# Antibody design against a DUF1573 protein

The target is a DUF1573 domain-containing protein from Prevotellaceae.

Target sequence: MMSKKVLFFLMCCAIFTASCSEKKKELTPGERMEAEYKYDKLPDSKKSKIKFLKYEHDFGKVGSKKLQKVRFDFQNIGKSPLILHDVHGYCGCIEASFSKTPIMPGKKGSIIITYDGKGSVIGSFNKEIVVNSNASNKYISLFVKGVNQ

Starting antibody Fv, numbered sequentially along each chain: VH: EVQLVESGAEVKKPGASVKVSCKASGYTDDYYYTHWVRQAPGQRLEWMGWINFYSGNQKYSQKFQDRVTITRDTSASTAYMELSSLRSEDTAIYYCARTPIPVGRSLGDPDDGFEFYWGQGTLVTVSS VL: QSALTQPASVSGSPGQSITISCTGTSSDIGGYNSFSWFQQHPGKAPKLMLYDVSKRPSGVSSRFSGSKSGNTASLTISGLQAEDEADYYCSSTGHRPILVFGGGTKLTVL

Predicted structure:
Amino acid sequence: MMSKKVLFFLMCCAIFTASCSEKKKELTPGERMEAEYKYDKLPDSKKSKIKFLKYEHDFGKVGSKKLQKVRFDFQNIGKSPLILHDVHGYCGCIEASFSKTPIMPGKKGSIIITYDGKGSVIGSFNKEIVVNSNASNKYISLFVKGVNQ
Amino acid sequence: EVQLVESGAEVKKPGASVKVSCKASGYTDDYYYTHWVRQAPGQRLEWMGWINFYSGNQKYSQKFQDRVTITRDTSASTAYMELSSLRSEDTAIYYCARTPIPVGRSLGDPDDGFEFYWGQGTLVTVSS
Amino acid sequence: QSALTQPASVSGSPGQSITISCTGTSSDIGGYNSFSWFQQHPGKAPKLMLYDVSKRPSGVSSRFSGSKSGNTASLTISGLQAEDEADYYCSSTGHRPILVFGGGTKLTVL
Repeated sequence: MMSKKVLFFLMCCAIFTASCSEKKKELTPGERMEAEYKYDKLPDSKKSKIKFLKYEHDFGKVGSKKLQKVRFDFQNIGKSPLILHDVHGYCGCIEASFSKTPIMPGKKGSIIITYDGKGSVIGSFNKEIVVNSNASNKYISLFVKGVNQ
Repeated sequence: EVQLVESGAEVKKPGASVKVSCKASGYTDDYYYTHWVRQAPGQRLEWMGWINFYSGNQKYSQKFQDRVTITRDTSASTAYMELSSLRSEDTAIYYCARTPIPVGRSLGDPDDGFEFYWGQGTLVTVSS
Repeated sequence: QSALTQPASVSGSPGQSITISCTGTSSDIGGYNSFSWFQQHPGKAPKLMLYDVSKRPSGVSSRFSGSKSGNTASLTISGLQAEDEADYYCSSTGHRPILVFGGGTKLTVL
């Protein structure tokens, strides 16, 4: 007969292993929606808060047909899990990839923006990207700039 | 303090176009959205679209996207809204409105404030 | 196209408190903390009365207060006065930074 301490230890290890493995994976859209609703109800002082290291990036002179990429790193400086709802631009020239896992208080995440100058006119560009989250600072604008050649 | 001053009233025939201007004064940075919102007689406020004054990006409501063009001239601190193919039901007051772009800011932070400015409105009358 | 639902009208007597509701759809979680309220007198541009559910801009009377429960924001006007007779609109920034307006509520002071 296994001792209750050994059975408890085995159950904790199994639960911990399963939870740890699953929690490192991206949330599904439904799981993100559920978690967003939970944390969005908090008073602002208890919500997550997103802070970026920079809010814009200048690619400089951009050659035709070369993709340009930039990473925008951010930190959750608030008190609850940060969940990004959406990251989007306003033209087909912008693609966004963003952290789909909850970012815990004090932890960091990233957004990768890809600019493909295809179909763009020659000259200066300035493209807005909107970050929407469950944070108290709900909307944040980022910008990518440059000169199409 | 920011003021938004719109161009004067317009009388148009069906099928024409109208272009309303909205000049900002009393503020020098470009970190704001200029919205266009209309109100037909006795009707609710209806959002038409916006321009990001800093970047020049636009967003249009689905209802108006085929007929509205929003532009800006940064040197004149002025935004424009052009509505084409006018109909009698386009008779309305057209407002511009300004909201801040959240660049390095927290929307809803009391220390940062939230400013929502309206122009005085431009009456556009479309009549046969 | 998220819609905000308001009652068409509400009435009260001078000195009473009244409440105007504004209900958002459940499909836009981003609307919860960005509710704003506008007052519009006839022939005038709208005036911002509350933002972020309950925050008052400078110069707005403390008689105007706001709250939220679930998907419903509420504007409460205490100590109702004749000059409070106006149309009241709620507004929300859905999950994108666009403006969604309610249908408006006519407040009559009897």

All structures and outcomes here come from comparing computed models, not from measurement.

## Heavy-chain CDR-H1 and CDR-H2, with the light-chain loops

Trial 1. Heavy-chain Tyr33 rests against target Glu128 and hydrogen-bonds to it and Ser141. What does Tyr33→Asn do?

Prediction: It comes out far behind, with no reliable binding pose. Asparagine is probably too short to fill the ring's place.

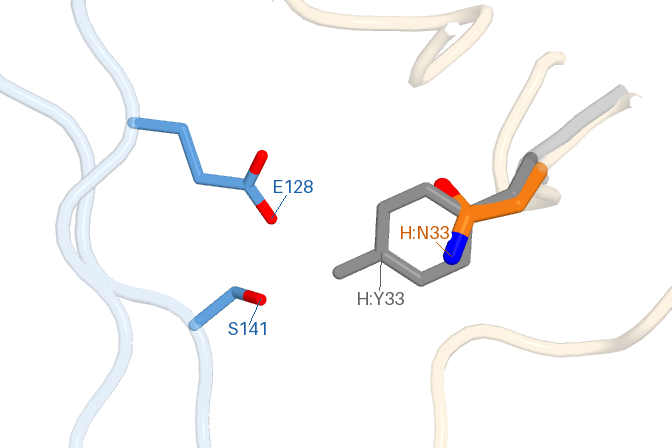
Heavy-chain Tyr33→Asn overlaid on the parent's pose by target Glu128 and Ser141, with the old side chain gray, the new orange and target residues blue. These views use one predicted model apiece and draw its polar contacts as dashes; only those that persist from model to model count as bonds in the text.

Trial 2. Heavy-chain Ser55 touches target Asn126 and Phe143, while light-chain Gly30 has no stable contact. How do Ser55→Glu and Gly30→Ser fare together?

Prediction: The pair is predicted to weaken binding greatly, and the pose becomes uncertain. Glutamate may crowd a small site, but neither replacement is tested alone.

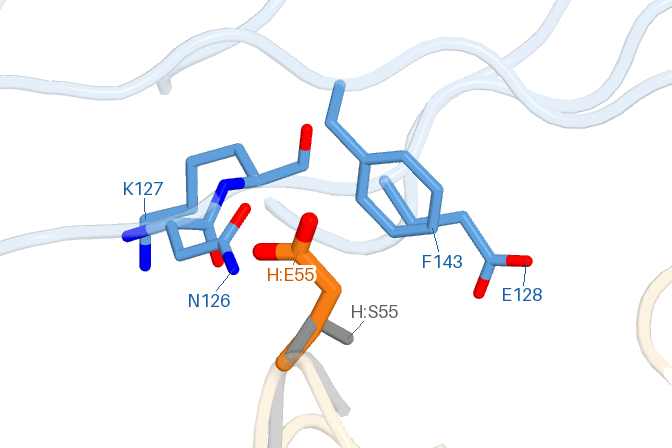
Heavy-chain Ser55→Glu overlaid on the parent's pose by target Asn126, Glu128 and Phe143.

Trial 3. Heavy-chain Tyr54 hydrogen-bonds to target Glu56 and Lys145 and lies against Phe143. What follows from Tyr54→Phe?

Prediction: The variant is predicted to bind far worse and cannot be placed reliably. Phenylalanine lacks only the hydroxyl, suggesting that those hydrogen bonds matter.

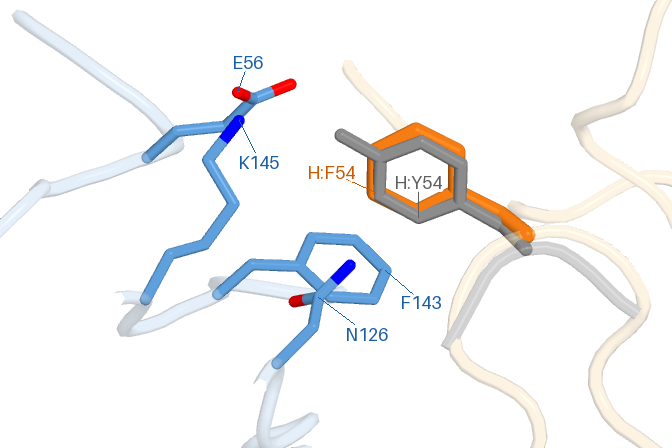
Heavy-chain Tyr54→Phe with target Glu56, Phe143 and Lys145.

Trial 4. Light-chain Gly31 has no lasting contact, and light-chain Pro97 touches target Val130. What about Gly31→Arg with Pro97→Leu?

Prediction: The pair comes out ahead and becomes the parent. Arg31 meets target Tyr37 and forms a salt bridge with Asp40, while Leu97 lies against target Tyr139. Charge pairing, hydrophobic packing or both could be responsible.

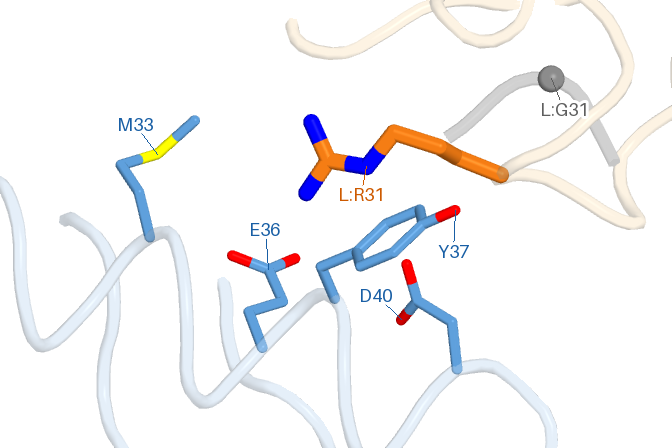
Light-chain Gly31→Arg by target Tyr37 and Asp40, with the earlier binder overlaid on the new pose.

Trial 5. In this parent, heavy-chain Tyr33 both hydrogen-bonds to and leans on target Glu128. How does Tyr33→His compare?

Prediction: It is predicted to bind worse. Histidine keeps the hydrogen bond but loses the packing. Heavy-chain Val103 gains contact with target Tyr55, while heavy-chain Pro102 loses its backbone bond to target Ser141. The larger tyrosine ring may help seat neighbouring loops.

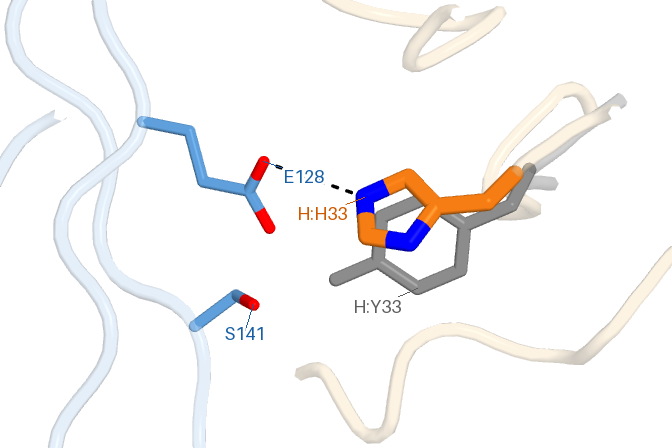
Heavy-chain Tyr33→His with target Glu128 and Ser141.

## Heavy-chain CDR-H3 and CDR-H2

Trial 6. Heavy-chain Gly104 grazes target Tyr55, and heavy-chain Arg105 has no consistent partner. What do Gly104→Ala and Arg105→Thr do?

Prediction: They come out about level, so the parent stays. Ala104 meets target Ile140, Thr105 meets target Tyr55, and heavy-chain Tyr31 also touches and hydrogen-bonds to that tyrosine. The contacts do not explain why no gain follows.

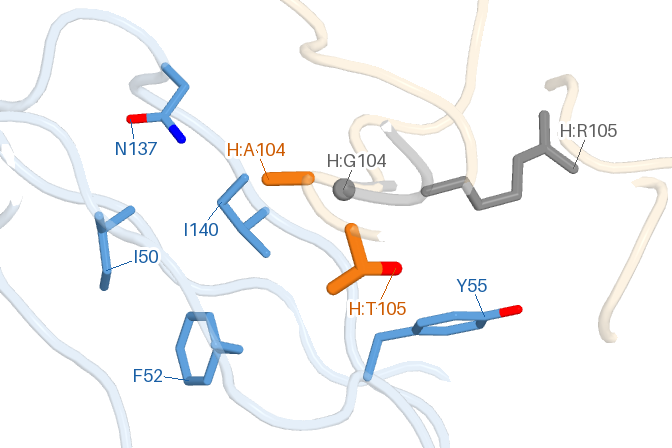
Heavy-chain Gly104→Ala and Arg105→Thr with target Tyr55 and Ile140.

Trial 7. Heavy-chain Leu107 makes no stable target contact. Does Leu107→Tyr change anything?

Prediction: Modelled binding is essentially unchanged, and the replacement is not kept. Tyr107 reaches target Tyr139, and light-chain Arg31 picks up target Met33. These contacts may be too peripheral to help.

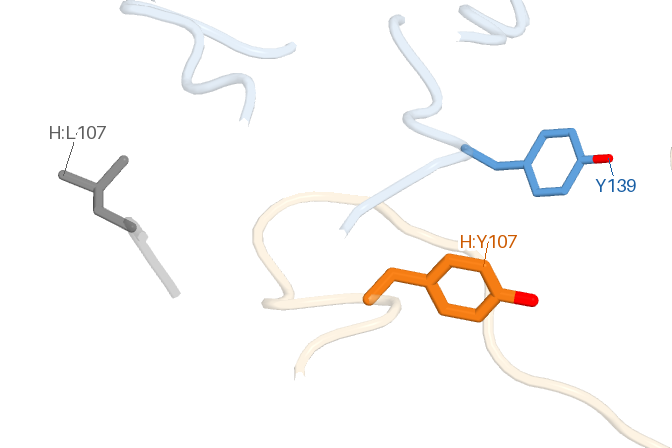
Heavy-chain Leu107→Tyr by target Tyr139, with the parent overlaid on the new pose.

Trial 8. Heavy-chain Tyr54 now hydrogen-bonds to target Glu56, Lys145 and the Asn126 backbone and touches Phe143, while heavy-chain Leu107 remains unengaged. How do Tyr54→Phe and Leu107→Ile fare?

Prediction: Together they are predicted to weaken binding. Phe54 sits against target Glu56, Asn126 and Phe143 without hydrogen bonds, and Ile107 touches target Lys51. Given trial 3, the missing hydroxyl is the likelier cause.

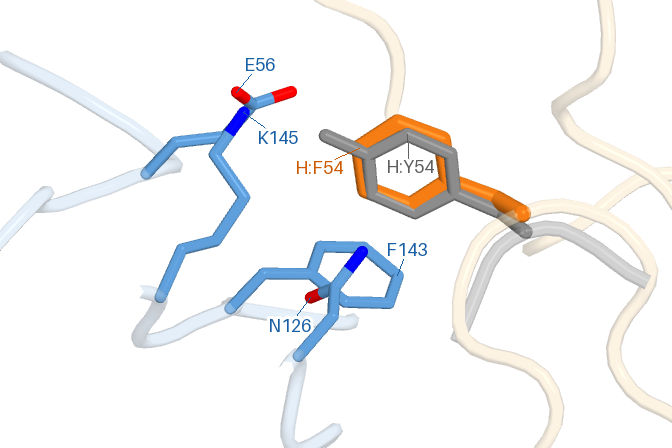
Heavy-chain Tyr54→Phe with target Glu56, Asn126, Phe143 and Lys145.

Trial 9. Heavy-chain Asn57 rests on target Tyr90. What is the effect of Asn57→Asp?

Prediction: This variant is predicted to bind far better and becomes the parent. Asp57 keeps the Tyr90 contact and hydrogen-bonds to the backbone of target Glu128, while heavy-chain Tyr54 adds packing against target Glu56. A carboxylate is a good acceptor for a backbone NH, which may outweigh repulsion from the nearby Glu128 side chain.

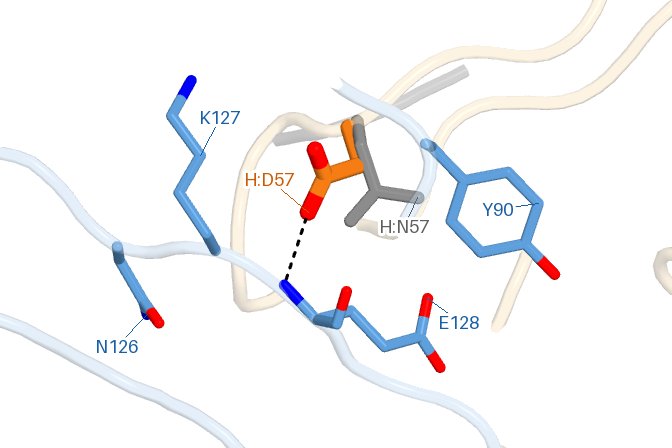
Heavy-chain Asn57→Asp with target Tyr90, Lys127 and Glu128.

Trial 10. Heavy-chain Ile101 only brushes target Glu128, Ser141 and Phe143. What happens with Ile101→Arg?

Prediction: It comes out far behind. Arg101 finds no stable partner, and the pose shifts. Heavy-chain Lys59 and Pro102 lose their packing against target Tyr90 and Ser141 respectively, and light-chain Arg96 loses its backbone hydrogen bond to Tyr90. A long, charged side chain probably fits poorly here.

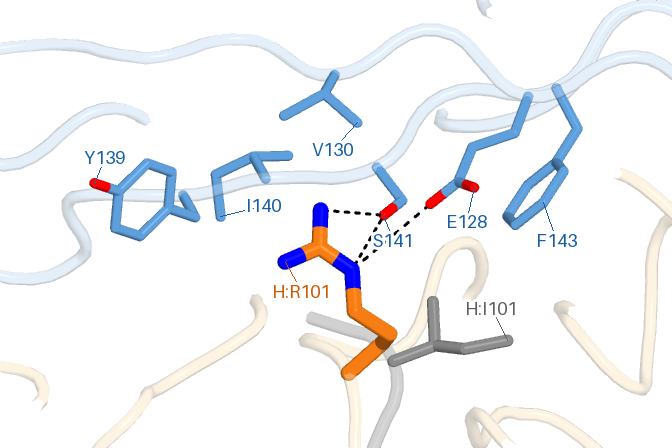
Heavy-chain Ile101→Arg with target Glu128, Ser141 and Phe143.

Trial 11. Heavy-chain Asp57 engages target Tyr90 and the Glu128 backbone. Heavy-chain Pro102 lies along target Tyr139, Ile140 and Ser141, bonding backbone to backbone with the serine. What do Asp57→Tyr and Pro102→Tyr do?

Prediction: They are predicted to weaken binding sharply, leaving no dependable pose. Either bulky ring could disrupt a close approach to the target's backbone.

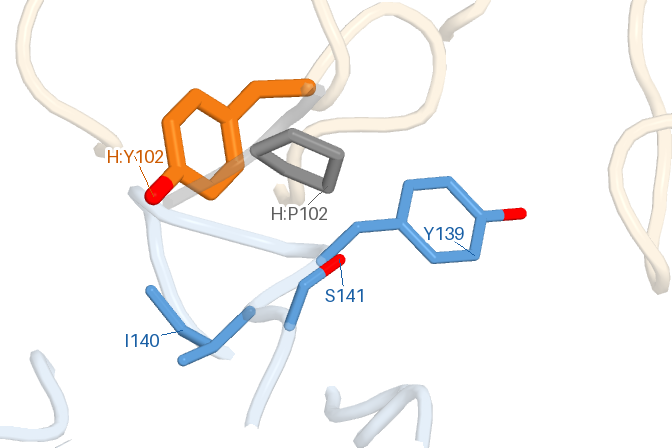
Heavy-chain Pro102→Tyr overlaid on the parent's pose by target Tyr139, Ile140 and Ser141.

## Light-chain CDR-L3 with the heavy-chain loops

Trial 12. Heavy-chain Tyr33 engages target Glu128, and light-chain Leu97 now contacts target Val130 and Tyr139. How does Tyr33→His with Leu97→Gly compare?

Prediction: The variant comes out far behind, with its placement uncertain. Histidine was already unfavourable in trial 5, and removing leucine's hydrophobic side chain plausibly adds to the cost.

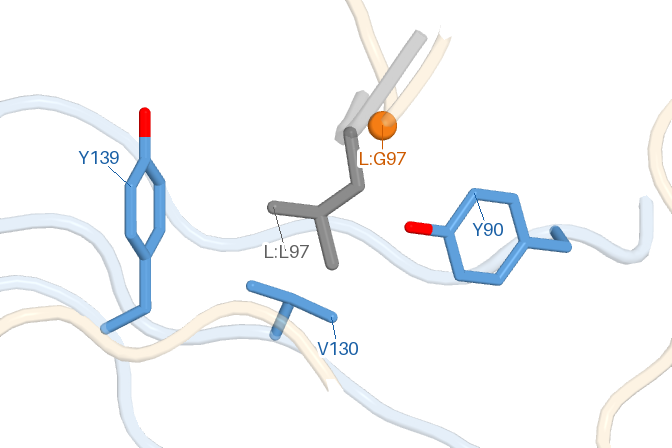
Light-chain Leu97→Gly overlaid on the parent's pose by target Val130 and Tyr139.

Trial 13. Heavy-chain Gly104 skims target Tyr55 and Ile140, while light-chain Leu97 sits on target Val130 and Tyr139. What about Gly104→Trp with Leu97→Phe?

Prediction: The pair is predicted to bind far worse, and no clear pose emerges. Both replacements add bulk, so crowding at either site is possible.

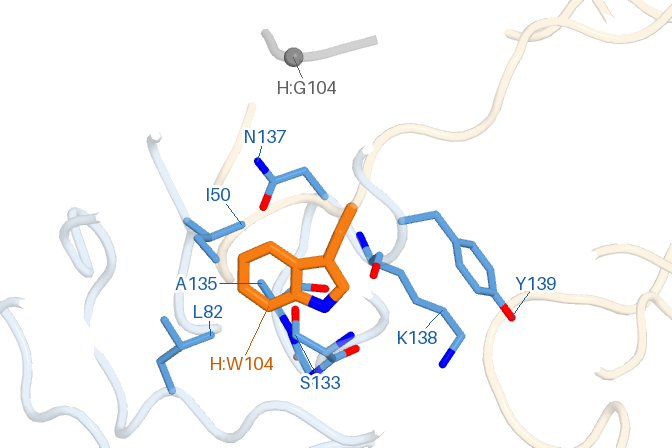
Heavy-chain Gly104→Trp overlaid on the parent's pose by target Ile50, Asn137 and Tyr139.

Trial 14. Heavy-chain Asn52 hydrogen-bonds to target Glu128, and light-chain Leu97 touches target Val130 and Tyr139. What follows from Asn52→Lys with Leu97→Ile?

Prediction: They come out far behind, without a trustworthy pose. Lysine may be too long despite complementing the glutamate's charge, or isoleucine's branching may fit poorly.

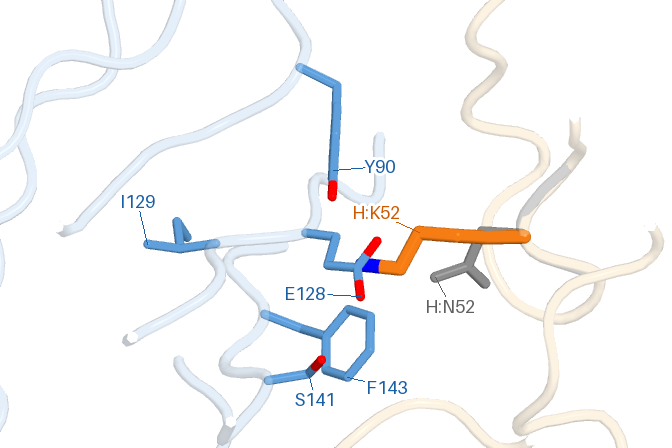
Heavy-chain Asn52→Lys overlaid on the parent's pose by target Tyr90 and Glu128.

## CDR-H1, CDR-H3 and CDR-L1

Trial 15. Heavy-chain Tyr33 touches and hydrogen-bonds to target Glu128, and heavy-chain Arg105 grazes target Ile140. How do Tyr33→Pro and Arg105→Leu fare?

Prediction: Binding is predicted to weaken greatly, and the pose is unresolved. Losing the tyrosine is the likelier cause, given trials 1 and 5, though leucine's share is unknown.

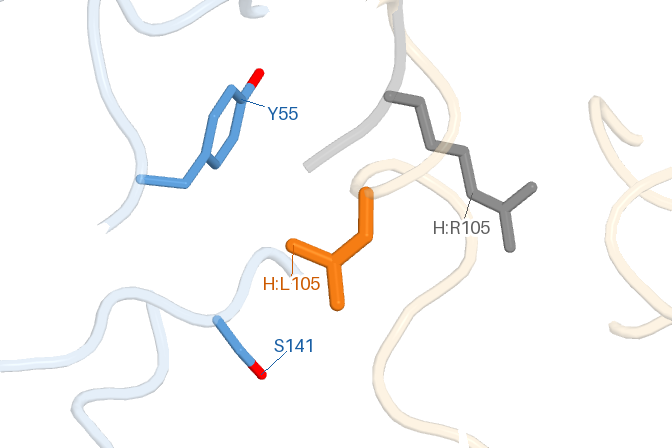
Heavy-chain Arg105→Leu with target Tyr55 and Ser141.

Trial 16. Heavy-chain Pro110 makes glancing contact with target Asp44. What does Pro110→Glu do?

Prediction: It comes out about even and is not carried forward. Glu110 has no lasting target contact, suggesting that it sits outside the working interface.

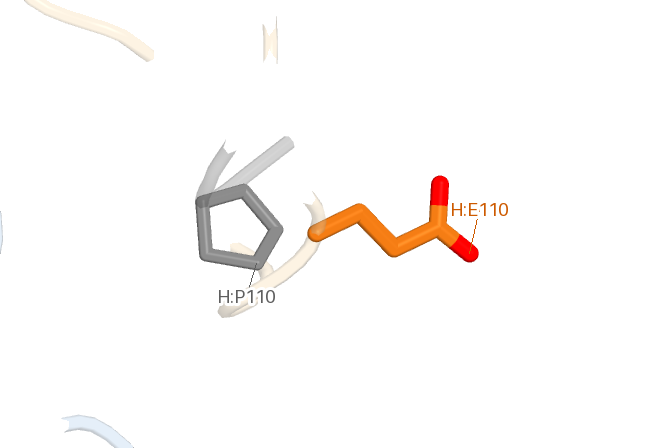
Heavy-chain Pro110→Glu, with the parent overlaid on the new pose and no target residue near enough to draw.

Trial 17. Light-chain Tyr32 lightly touches target Asp40 and Lys138. What is the effect of Tyr32→Arg?

Prediction: The variant is predicted to bind far worse and has no reliable pose. Such faint contacts do not explain the loss, though the ring might support the loop's shape.

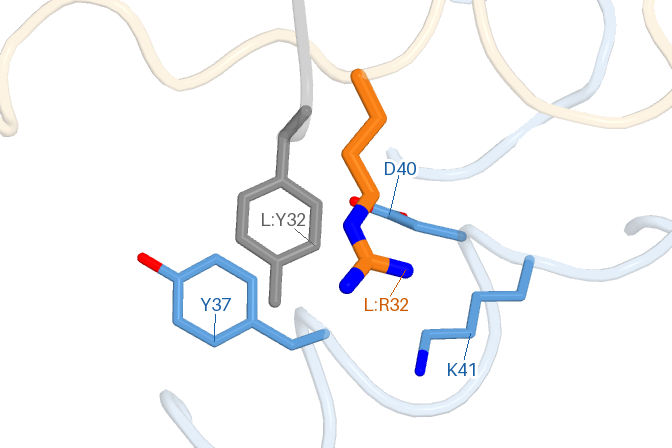
Light-chain Tyr32→Arg overlaid on the parent's pose by target Tyr37, Asp40 and Lys41.

## The whole interface

The best design overall comes from trial 9 and carries heavy-chain Asn57→Asp with light-chain Gly31→Arg and Pro97→Leu. It is predicted to bind far better than the start, with a confidently modelled interface.

Final sequence: VH: EVQLVESGAEVKKPGASVKVSCKASGYTDDYYYTHWVRQAPGQRLEWMGWINFYSGDQKYSQKFQDRVTITRDTSASTAYMELSSLRSEDTAIYYCARTPIPVGRSLGDPDDGFEFYWGQGTLVTVSS VL: QSALTQPASVSGSPGQSITISCTGTSSDIGRYNSFSWFQQHPGKAPKLMLYDVSKRPSGVSSRFSGSKSGNTASLTISGLQAEDEADYYCSSTGHRLILVFGGGTKLTVL

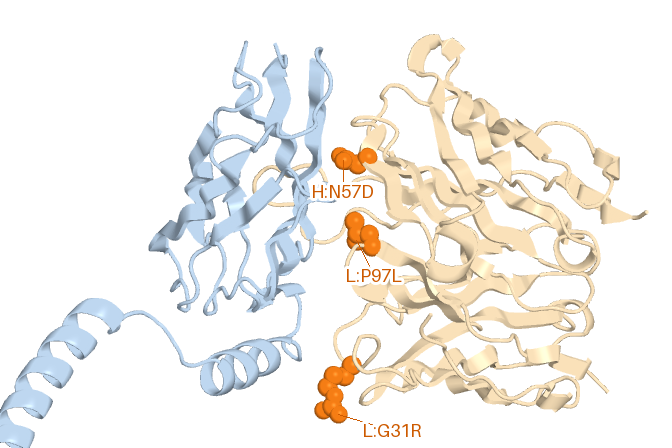
The final complex, with the target pale blue, the binder pale orange and side chains that differ from the start as orange spheres.

The predictions favour a precise polar fit around target Glu128: tyrosine at heavy-chain 33, asparagine retained at 52, and aspartate at 57 to reach the backbone. They also favour a hydroxyl-bearing ring at heavy-chain 54, facing target Glu56, Lys145 and Phe143, with a small serine beside it at 55.

Packing surrounds this centre. Heavy-chain Trp50, Asp57 and Lys59 gather on target Tyr90, and light-chain Arg96 engages target His88 and Tyr90. Heavy-chain Pro102 follows the target strand from Tyr139 to Ser141, while a hydrophobic leucine at light-chain 97 covers target Val130 and Tyr139. That leucine's benefit is never separated from that of light-chain Arg31, whose salt bridge is not among the final model's main contacts.

The predictions argue against replacing heavy-chain Tyr33 or Tyr54 and against arginine at heavy-chain 101 or light-chain 32. Much larger side chains at heavy-chain 52, 55, 57, 102 and 104, and replacements of light-chain Leu97, also look risky, although they are tried only in pairs. Extra contacts from heavy-chain 104, 105 and 107 bring no predicted gain.